Biochemist: The target is a NarX-like N-terminal domain-containing protein from Oceanospirillales, possibly just one domain of it: MSFRWLVPFLLLFQGSLAWGVTQDDVYAMKRHVFHIVSAFHIITLEAGDQPAIDRLDEKLADAEALLETLEVKEDSVIAEDMQTLKAFWPRFKEHALANDIQDNGYTNAYAIVDINKRRDDMIELLDAIETKVLALYEEEPLRIRLLQLSVEMEQLTMAYLLLSTMVGGAEGIYTGDNNVESTDAMAAAFGQRLRTLIEQARDSDTIGNESLEKGPFSRLADHFRASCLIFR

The starting binder is a nanobody, numbered sequentially along its chain: QVQLQESGGGLVQAGGSLRLSCAASGSITRKDIMGWYRQAPGKQREFVAISGDKETYYAGSVKGRFTISRDNAKNTVYLQMNSLEPEDTAVYYCNVVKNKRRYWGQGTQVTVSA

A model of the two together, with the target as the first chain:
């Protein structure tokens, strides 16, 4: 009897041409990428304190654990994309571990540029996989938009953490398009999308009461509401 | 926003062929994924085929019998269905994934008689 509650869940994934990579997996990997880059910046903000370094190692381990579970059949439409992603991971990890603040007393601007470039490379690969996985599986539209907003929230958090490392002048300018104006614009757009999603979820019976009151939807809305107060 | 209109459905005898078309109202680029799903009576909608820029992918039940193609200049995707079987009887839906959003057509009925 202990296996019956797992079997219905597994059958849903097996029946949808799942290759060990689901929509949830793609969005979790995207969140992991942003969490790792955020942890890189927190090391800077905490002046290389060992607990901050340990959190980065934990985030890397979490992402590697997920990546190792993603099985891809050779003839899958995402097989080449997944192979490229897994082959690229060591380079992303190398640059995520390259915050040199303990050696230098500050984080080298090239280390920041490098991790930002490797982040963009990872997200580009994951965007290609996301588009194909969205085309392969029919999921509840409001659920998918919630997952997409969860990724955007982590990206927004990372962007403001990067801005916070730009104390003391010009060295932070090496970050390309990540400035106050563009980040504030991203936050405003996120807020509009979240308000629209909340209204759609309230008027719809496609998301149960748990999604509105106690689930991931409620947690995302609370997180953004608190962040809006901070960013004001 | 993308609006999709399928055409080309109808009644055909087993072993016959049909060609479905789906025209999109908005601009479709090489990065967008176009595809086909189907829903038989009393069953859940199931994947049939997708076309990306250079990639195609088919459900196992239709591989070798169905061919997806697209004409990006016309914002149109096609499904050539050969060697049709009664089990292929369904409403066929056009599908596009654009800007991380999925869009559906209204569907076209395909009926395969024995």
């Amino acid at each position: 009897m202990s296996f019956r509650w797992l079997v219905p869940f597994l059958l849903l994934f097996q029946g949808s041409l799942a290759w060990g990579v689901t929509q949830d997996d793609v969005y979790a990997m995207k969140r992991h990428v942003f969490h790792i880059v955020s942890a890189f910046h927190i090391i800077t903000l905490e002046a290389g304190d060992q607990p901050a370094i340990d959190r980065l190692d934990e985030k890397l381990a979490d992402a590697e654990a997920l990546l190792e579970t993603l099985e891809v059949k050779e003839d899958s439409v995402i097989a080449e994309d997944m192979q490229t992603l897994k082959a690229f991971w060591p380079r992303f990890k190398e640059h995520a571990l390259a915050n040199d603040i303990q050696d230098n007393g500050y984080t080298n601007a090239y280390a920041i540029v490098d991790i930002n470039k490797r982040r963009d490379d990872m997200i580009e690969l994951l965007d290609a996989i996301e588009t194909k996985v969205l085309a392969l599986y029919e999921e509840e539209p409001l659920r998918i938009r919630l997952l997409q907003l969860s990724v955007e929230m982590e990206q927004l958090t990372m962007a403001y953490l990067l801005l916070s490392t730009m104390v003391g002048g010009a060295e932070g300018i090496y970050t390309g398009d990540n400035n106050v104006e563009s980040t504030d614009a991203m936050a405003a757009a996120f807020g509009q999308r979240l308000r629209t999603l909340i209204e759609q979820a309230r008027d719809s019976d496609t998301i149960g009461n748990e999604s509105l009151e106690k689930g991931p939807f409620s947690r995302l809305a609370d997180h953004f509401r608190a962040s809006c107060l901070i960013f004001r | 926003q993308v609006q999709l209109q399928e055409s080309g459905g109808g009644l055909v005898q087993a072993g016959g062929s049909l060609r479905l078309s789906c025209a999109a109202s908005g601009s479709i680029t090489r990065k967008d994924i176009m595809g086909w799903y189907r829903q038989a009576p009393g069953k859940q909608r199931e994947f049939v085929a997708i076309s990306g820029d250079k990639e195609t992918y088919y459900a196992g039940s239709v591989k070798g019998r169905f061919t997806i193609s697209r004409d990006n200049a016309k914002n149109t995707v096609y499904l050539q269905m050969n060697s049709l079987e009664p089990e292929d009887t369904a409403v066929y839906y056009c599908n596009v994934v654009k800007n991380k959003r999925r869009y559906w057509g209204q569907g076209t009925q395909v009926t395969v008689s024995a």

Structural biologist: All structures and outcomes here are computed, not measured, with a model's score standing in for binding.

Biochemist: The first trial changes K31E in the binder's CDR1, Y57S in CDR2, and R101S and R102G in CDR3. What do those residues touch?

Structural biologist: K31 grazes target T131, and Y57 rests against W19, V77 and L136. R101 sits near the like-charged R145, while R102 hydrogen-bonds to the backbone of L134 and Y137. The set is expected to hurt badly, and no reliable pose emerges. Removing both the ring and R102's bonds may be responsible, but the changes can't be separated.

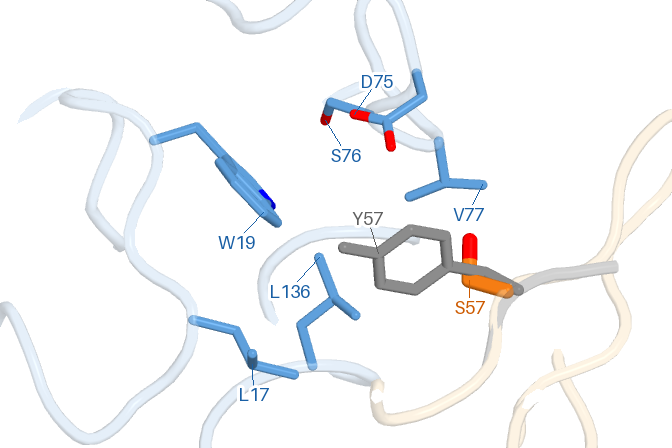
Y57S, laid onto the earlier pose near target W19, V77 and L136, with the old side chain gray, the new one orange and target residues blue. These views use one predicted model apiece and draw its polar contacts as dashes; some don't hold up in repeat predictions, and the text doesn't count them.

Biochemist: What about K100R with R101W?

Structural biologist: Binder K100 forms salt bridges with target D127 and E130, lies near K30, and hydrogen-bonds through its backbone to Q148. R101 faces R145. By the score, the pair is inferior. R100 keeps the lysine's contacts and W101 leans on R145, replacing a likely repulsion, so the contacts don't explain the loss.

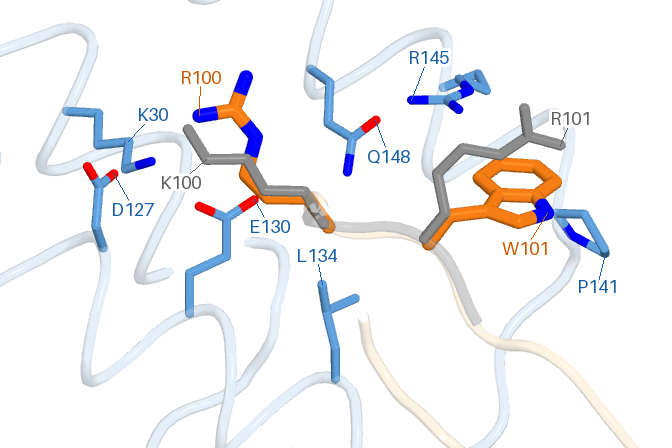
K100R and R101W, with target D127, E130, R145 and Q148.

Biochemist: And I33V alone, in CDR1?

Structural biologist: I33 lies against T131 and A135 on a target helix. The change is expected to help, and it enters the working design. Valine keeps both contacts and adds K132, although binder K100 loses its bridge to E130. One less carbon may let the helix sit more snugly.

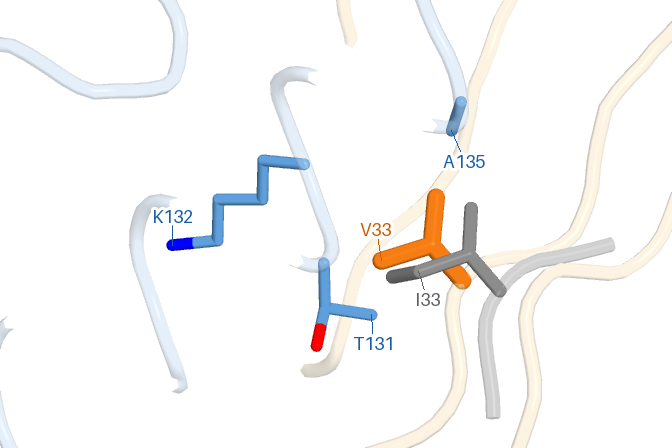
I33V beside target T131, K132 and A135.

Biochemist: Suppose we take V33L with Y57V.

Structural biologist: V33 touches target T131, K132 and A135, and Y57 now covers V77 and L136. This variant is far inferior by the score, with no dependable placement. Leucine could crowd the helix, or valine could be too short at 57.

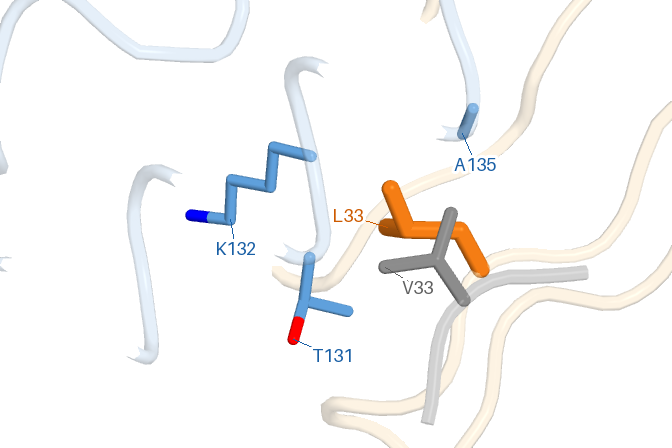
V33L against target T131, K132 and A135.

Biochemist: How does the combination V33T, E55T, Y57W and N95S fare?

Structural biologist: V33 and Y57 sit as before. E55, in CDR2, bridges to target K132, touches V77 and lies near the acidic E80. N95, in CDR3, only brushes A135. Together these are expected to hurt greatly, and the complex becomes uncertain. Threonine has valine's shape but brings a hydroxyl into a packed spot, one possible cost among several.

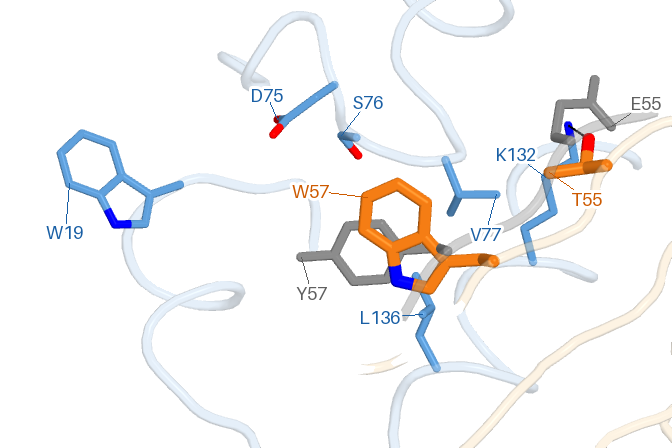
Y57W and E55T, with target W19, V77, K132 and L136.

Biochemist: Next come V33L, E55H, N95I and V97W.

Structural biologist: The new position is V97 in CDR3, nestled against target T131, L134 and A135. Like V33 and N95, it meets A135, while E55 pairs with K132. The score rates this far inferior, and the model can't settle on a pose. Larger side chains at 33 and 97 plausibly overfill the space along the helix.

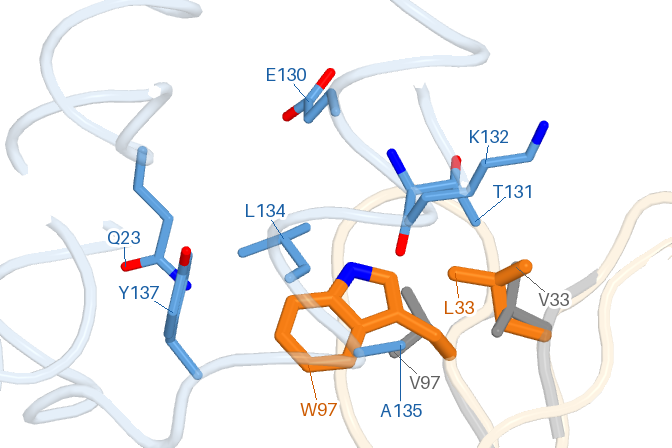
V97W and V33L, laid onto the earlier pose near target T131, L134 and A135.

Biochemist: What happens with I50L and K100G?

Structural biologist: I50, in CDR2, contacts target V77, A135 and L136. K100 bridges to D127, rests on E130 and lies near K30. The pair is superior by the score, so both join V33 in the working design. L50 touches only L136, and G100 retains just the backbone bond to Q148. Binder E55 also ends up away from E80. Relief of like-charge pairs may outweigh the lost contacts, but this trial can't divide the credit.

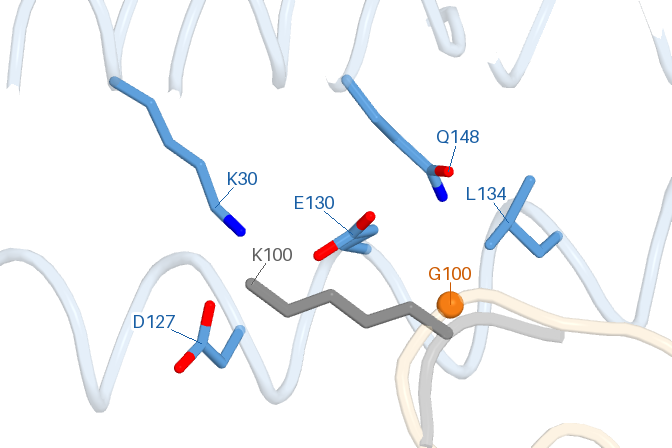
K100G, with target K30, D127, E130 and Q148.

Biochemist: Then K31L with L50K?

Structural biologist: K31 skims target E124 and T131, and L50 rests on L136. These are expected to hurt severely, leaving no trustworthy pose. Placing a charge against a hydrophobic patch is a likely cost, though K31L may contribute.

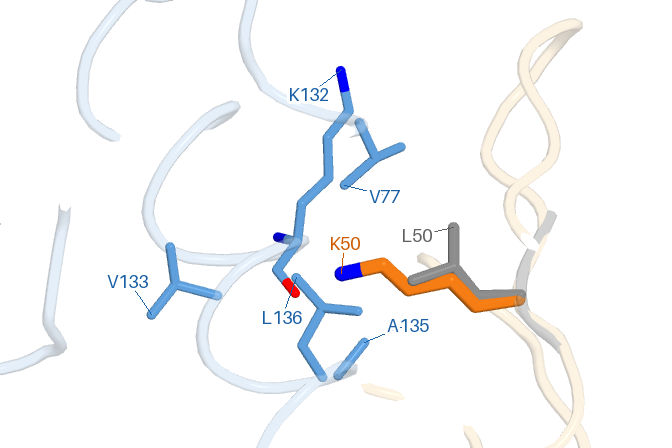
L50K, laid onto the earlier pose near target V77, K132 and L136.

Biochemist: How about two threonines, K31T and V33T?

Structural biologist: K31 has those same faint contacts, and V33 lies on target T131, K132 and A135. The result is far inferior by the score, without a convincing complex. Position 33 may need to be nonpolar, or K31 may matter more than its contacts suggest.

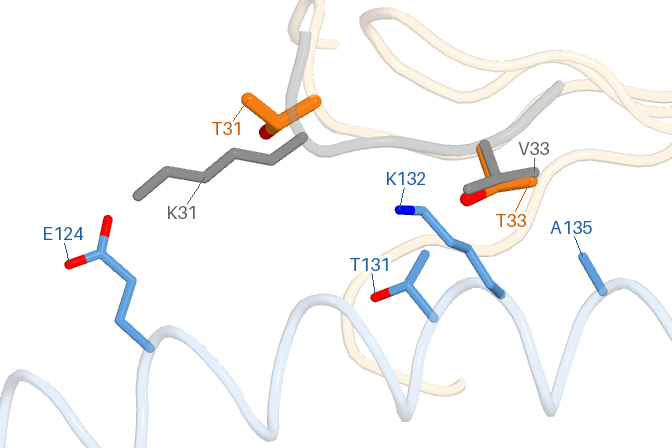
V33T and K31T, laid onto the earlier pose near target E124, T131 and A135.

Biochemist: What does G100K do by itself?

Structural biologist: G100 offers only its backbone bond to target Q148. Restoring lysine is expected to hurt, so glycine stays. K100 makes salt bridges to D127 and E130, but comes close to K30 again. That repulsion, or the cost of stripping water from the charges, may exceed what the bridges earn here.

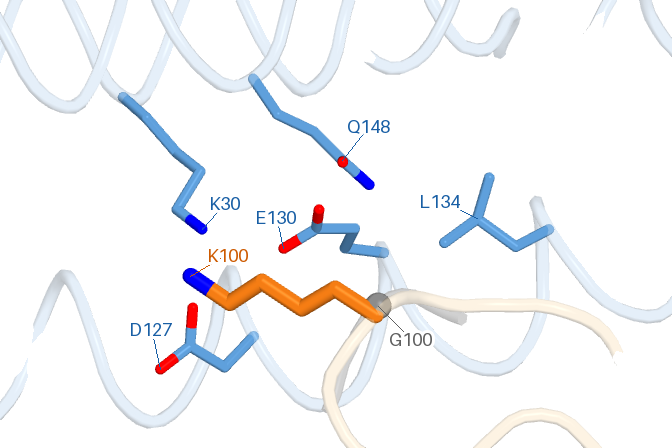
G100K among target K30, D127, E130 and Q148.

Biochemist: And G100K together with K31E, V33I and E55D?

Structural biologist: G100 bonds to target Q148, K31 grazes E124 and T131, and V33 sits on the helix. E55 bridges to K132, now with D81 nearby. By the score this is far inferior, and no pose is well supported. I33 and K100 have both appeared in well-defined complexes, so suspicion leans toward the other two. E31, for instance, could repel E124.

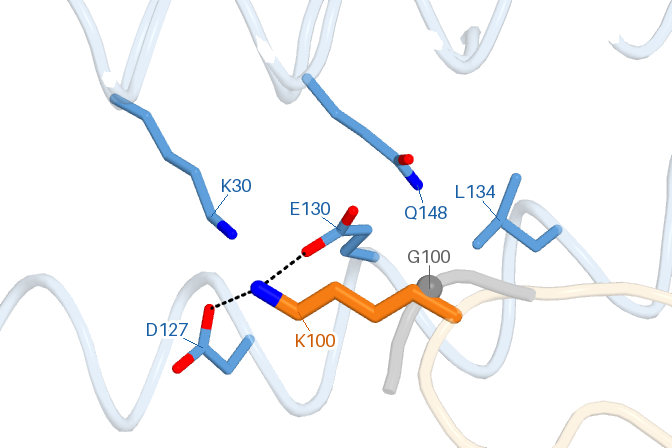
G100K, with target K30, D127, E130, L134 and Q148.

Biochemist: Consider L50Y, E55Q, Y57E and R102Y.

Structural biologist: L50 and Y57 share target L136, Y57 also touches V77, and E55 pairs with K132. R102 bonds to the backbone of L134 and Y137 and contacts A135. The group is expected to hurt a great deal, and the binder's position is unresolved. Tyrosine probably can't reproduce arginine's bonds, and glutamate seems ill suited to a hydrophobic patch, but neither is isolated.

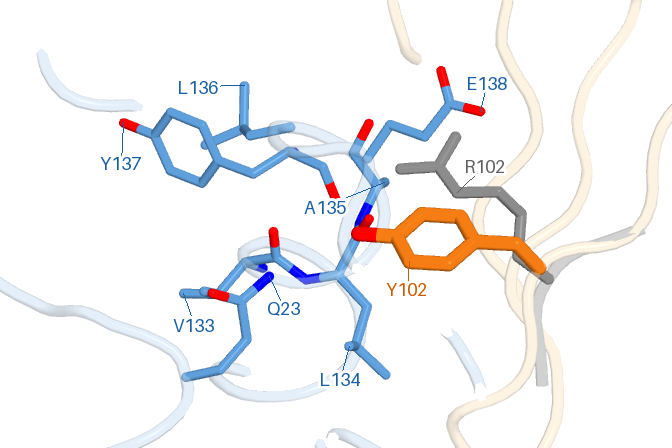
R102Y, laid onto the earlier pose near target L134, A135 and Y137.

Biochemist: What about Y57H alone?

Structural biologist: Y57 covers target V77 and L136. The score is essentially unchanged, and the working design keeps tyrosine. Histidine touches the same two residues, suggesting that tyrosine's hydroxyl and larger ring add little.

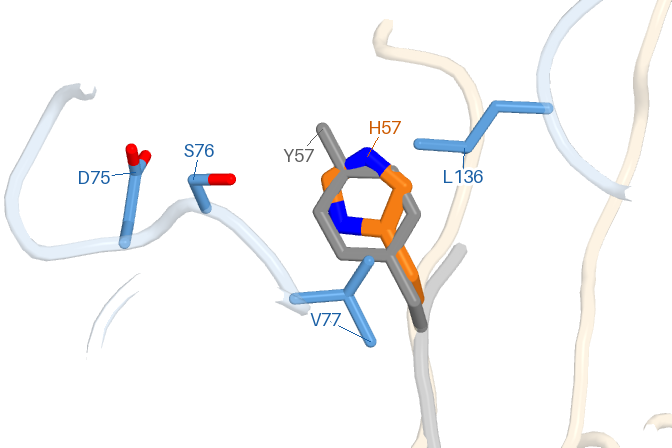
Y57H beside target V77 and L136.

Biochemist: Now take T29S, E55G, Y57Q and G100K.

Structural biologist: T29, in CDR1, has no lasting target contact. E55 lies between target K132 and D81, Y57 is on V77 and L136, and G100 bonds to Q148. This variant is superior by the score, and all four changes go into the working design.

Q57 contacts W19, V77 and L136 and adds a hydrogen bond to V77's backbone. G55 just grazes V77, S29 still makes no steady contact, and K100 regains both salt bridges. Elsewhere on the binder, D53 takes over the bridge to K132, F47 reaches W19 and L50 reaches V77. Since G100K alone was unfavorable, a better-seated CDR2 is the likeliest explanation, though no single change can claim it.

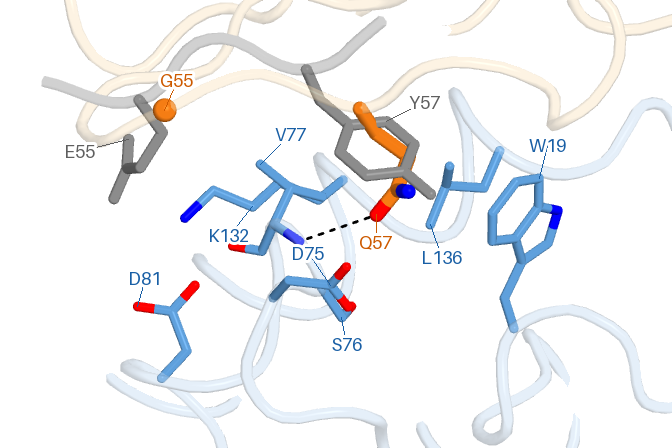
Y57Q and E55G, with target W19, V77, D81, K132 and L136.

Biochemist: And K54V with K100E?

Structural biologist: K54, in CDR2, bridges to target E80, and K100 to D127 and E130. The pair is expected to hurt heavily, with no credible pose. It removes the positive partners of both acidic sites, and E100 would probably repel D127 and E130.

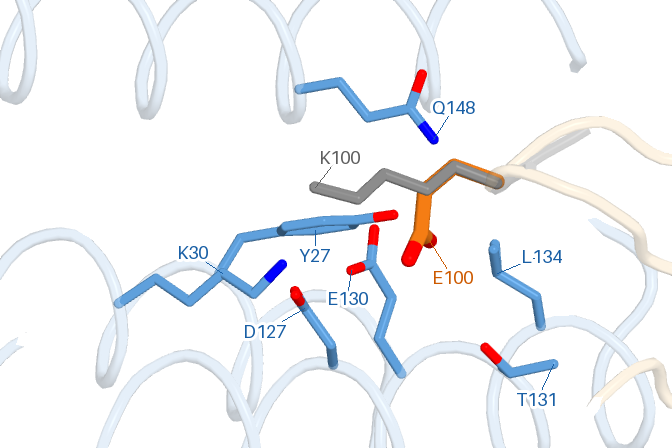
K100E, laid onto the earlier pose near target K30, D127 and E130.

Biochemist: Which design comes out best overall?

Structural biologist: The one carrying T29S, I33V, I50L, E55G and Y57Q, with lysine back at 100. It is far superior to the start by the score, and its interface is predicted with confidence: QVQLQESGGGLVQAGGSLRLSCAASGSISRKDVMGWYRQAPGKQREFVALSGDKGTQYAGSVKGRFTISRDNAKNTVYLQMNSLEPEDTAVYYCNVVKNKRRYWGQGTQVTVSA

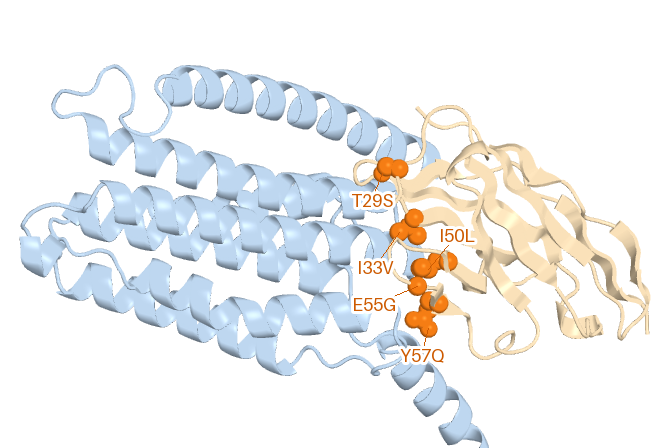
The whole final complex, with the target pale blue, the binder pale orange and side chains that differ from the start as orange spheres.

Biochemist: So what does this target want from a binder?

Structural biologist: The predictions favor compact hydrophobic side chains, V33 and V97, against the target helix around T131 and A135. Binder F47, L50 and Q57 cover the patch of W19, V77 and L136, where position 57 needs no aromatic ring and can offer a hydrogen bond. Binder Y37 and R102 hold the target backbone from L134 to E138.

Around that core, they favor complementary charges: binder R45 with target E138, D53 with K132, K54 with E80, and K63 with D75. Position 55 can be glycine. Position 100 bonds to Q148 through its backbone and takes glycine or lysine, depending on the other changes.

They disfavor extra bulk at 33 or 97, a hydroxyl at 33, charge on the hydrophobic patch, an acid at 100, and replacing K31 or R102. Apart from valine outdoing isoleucine at 33, those warnings come from combined changes, so each remains an inference.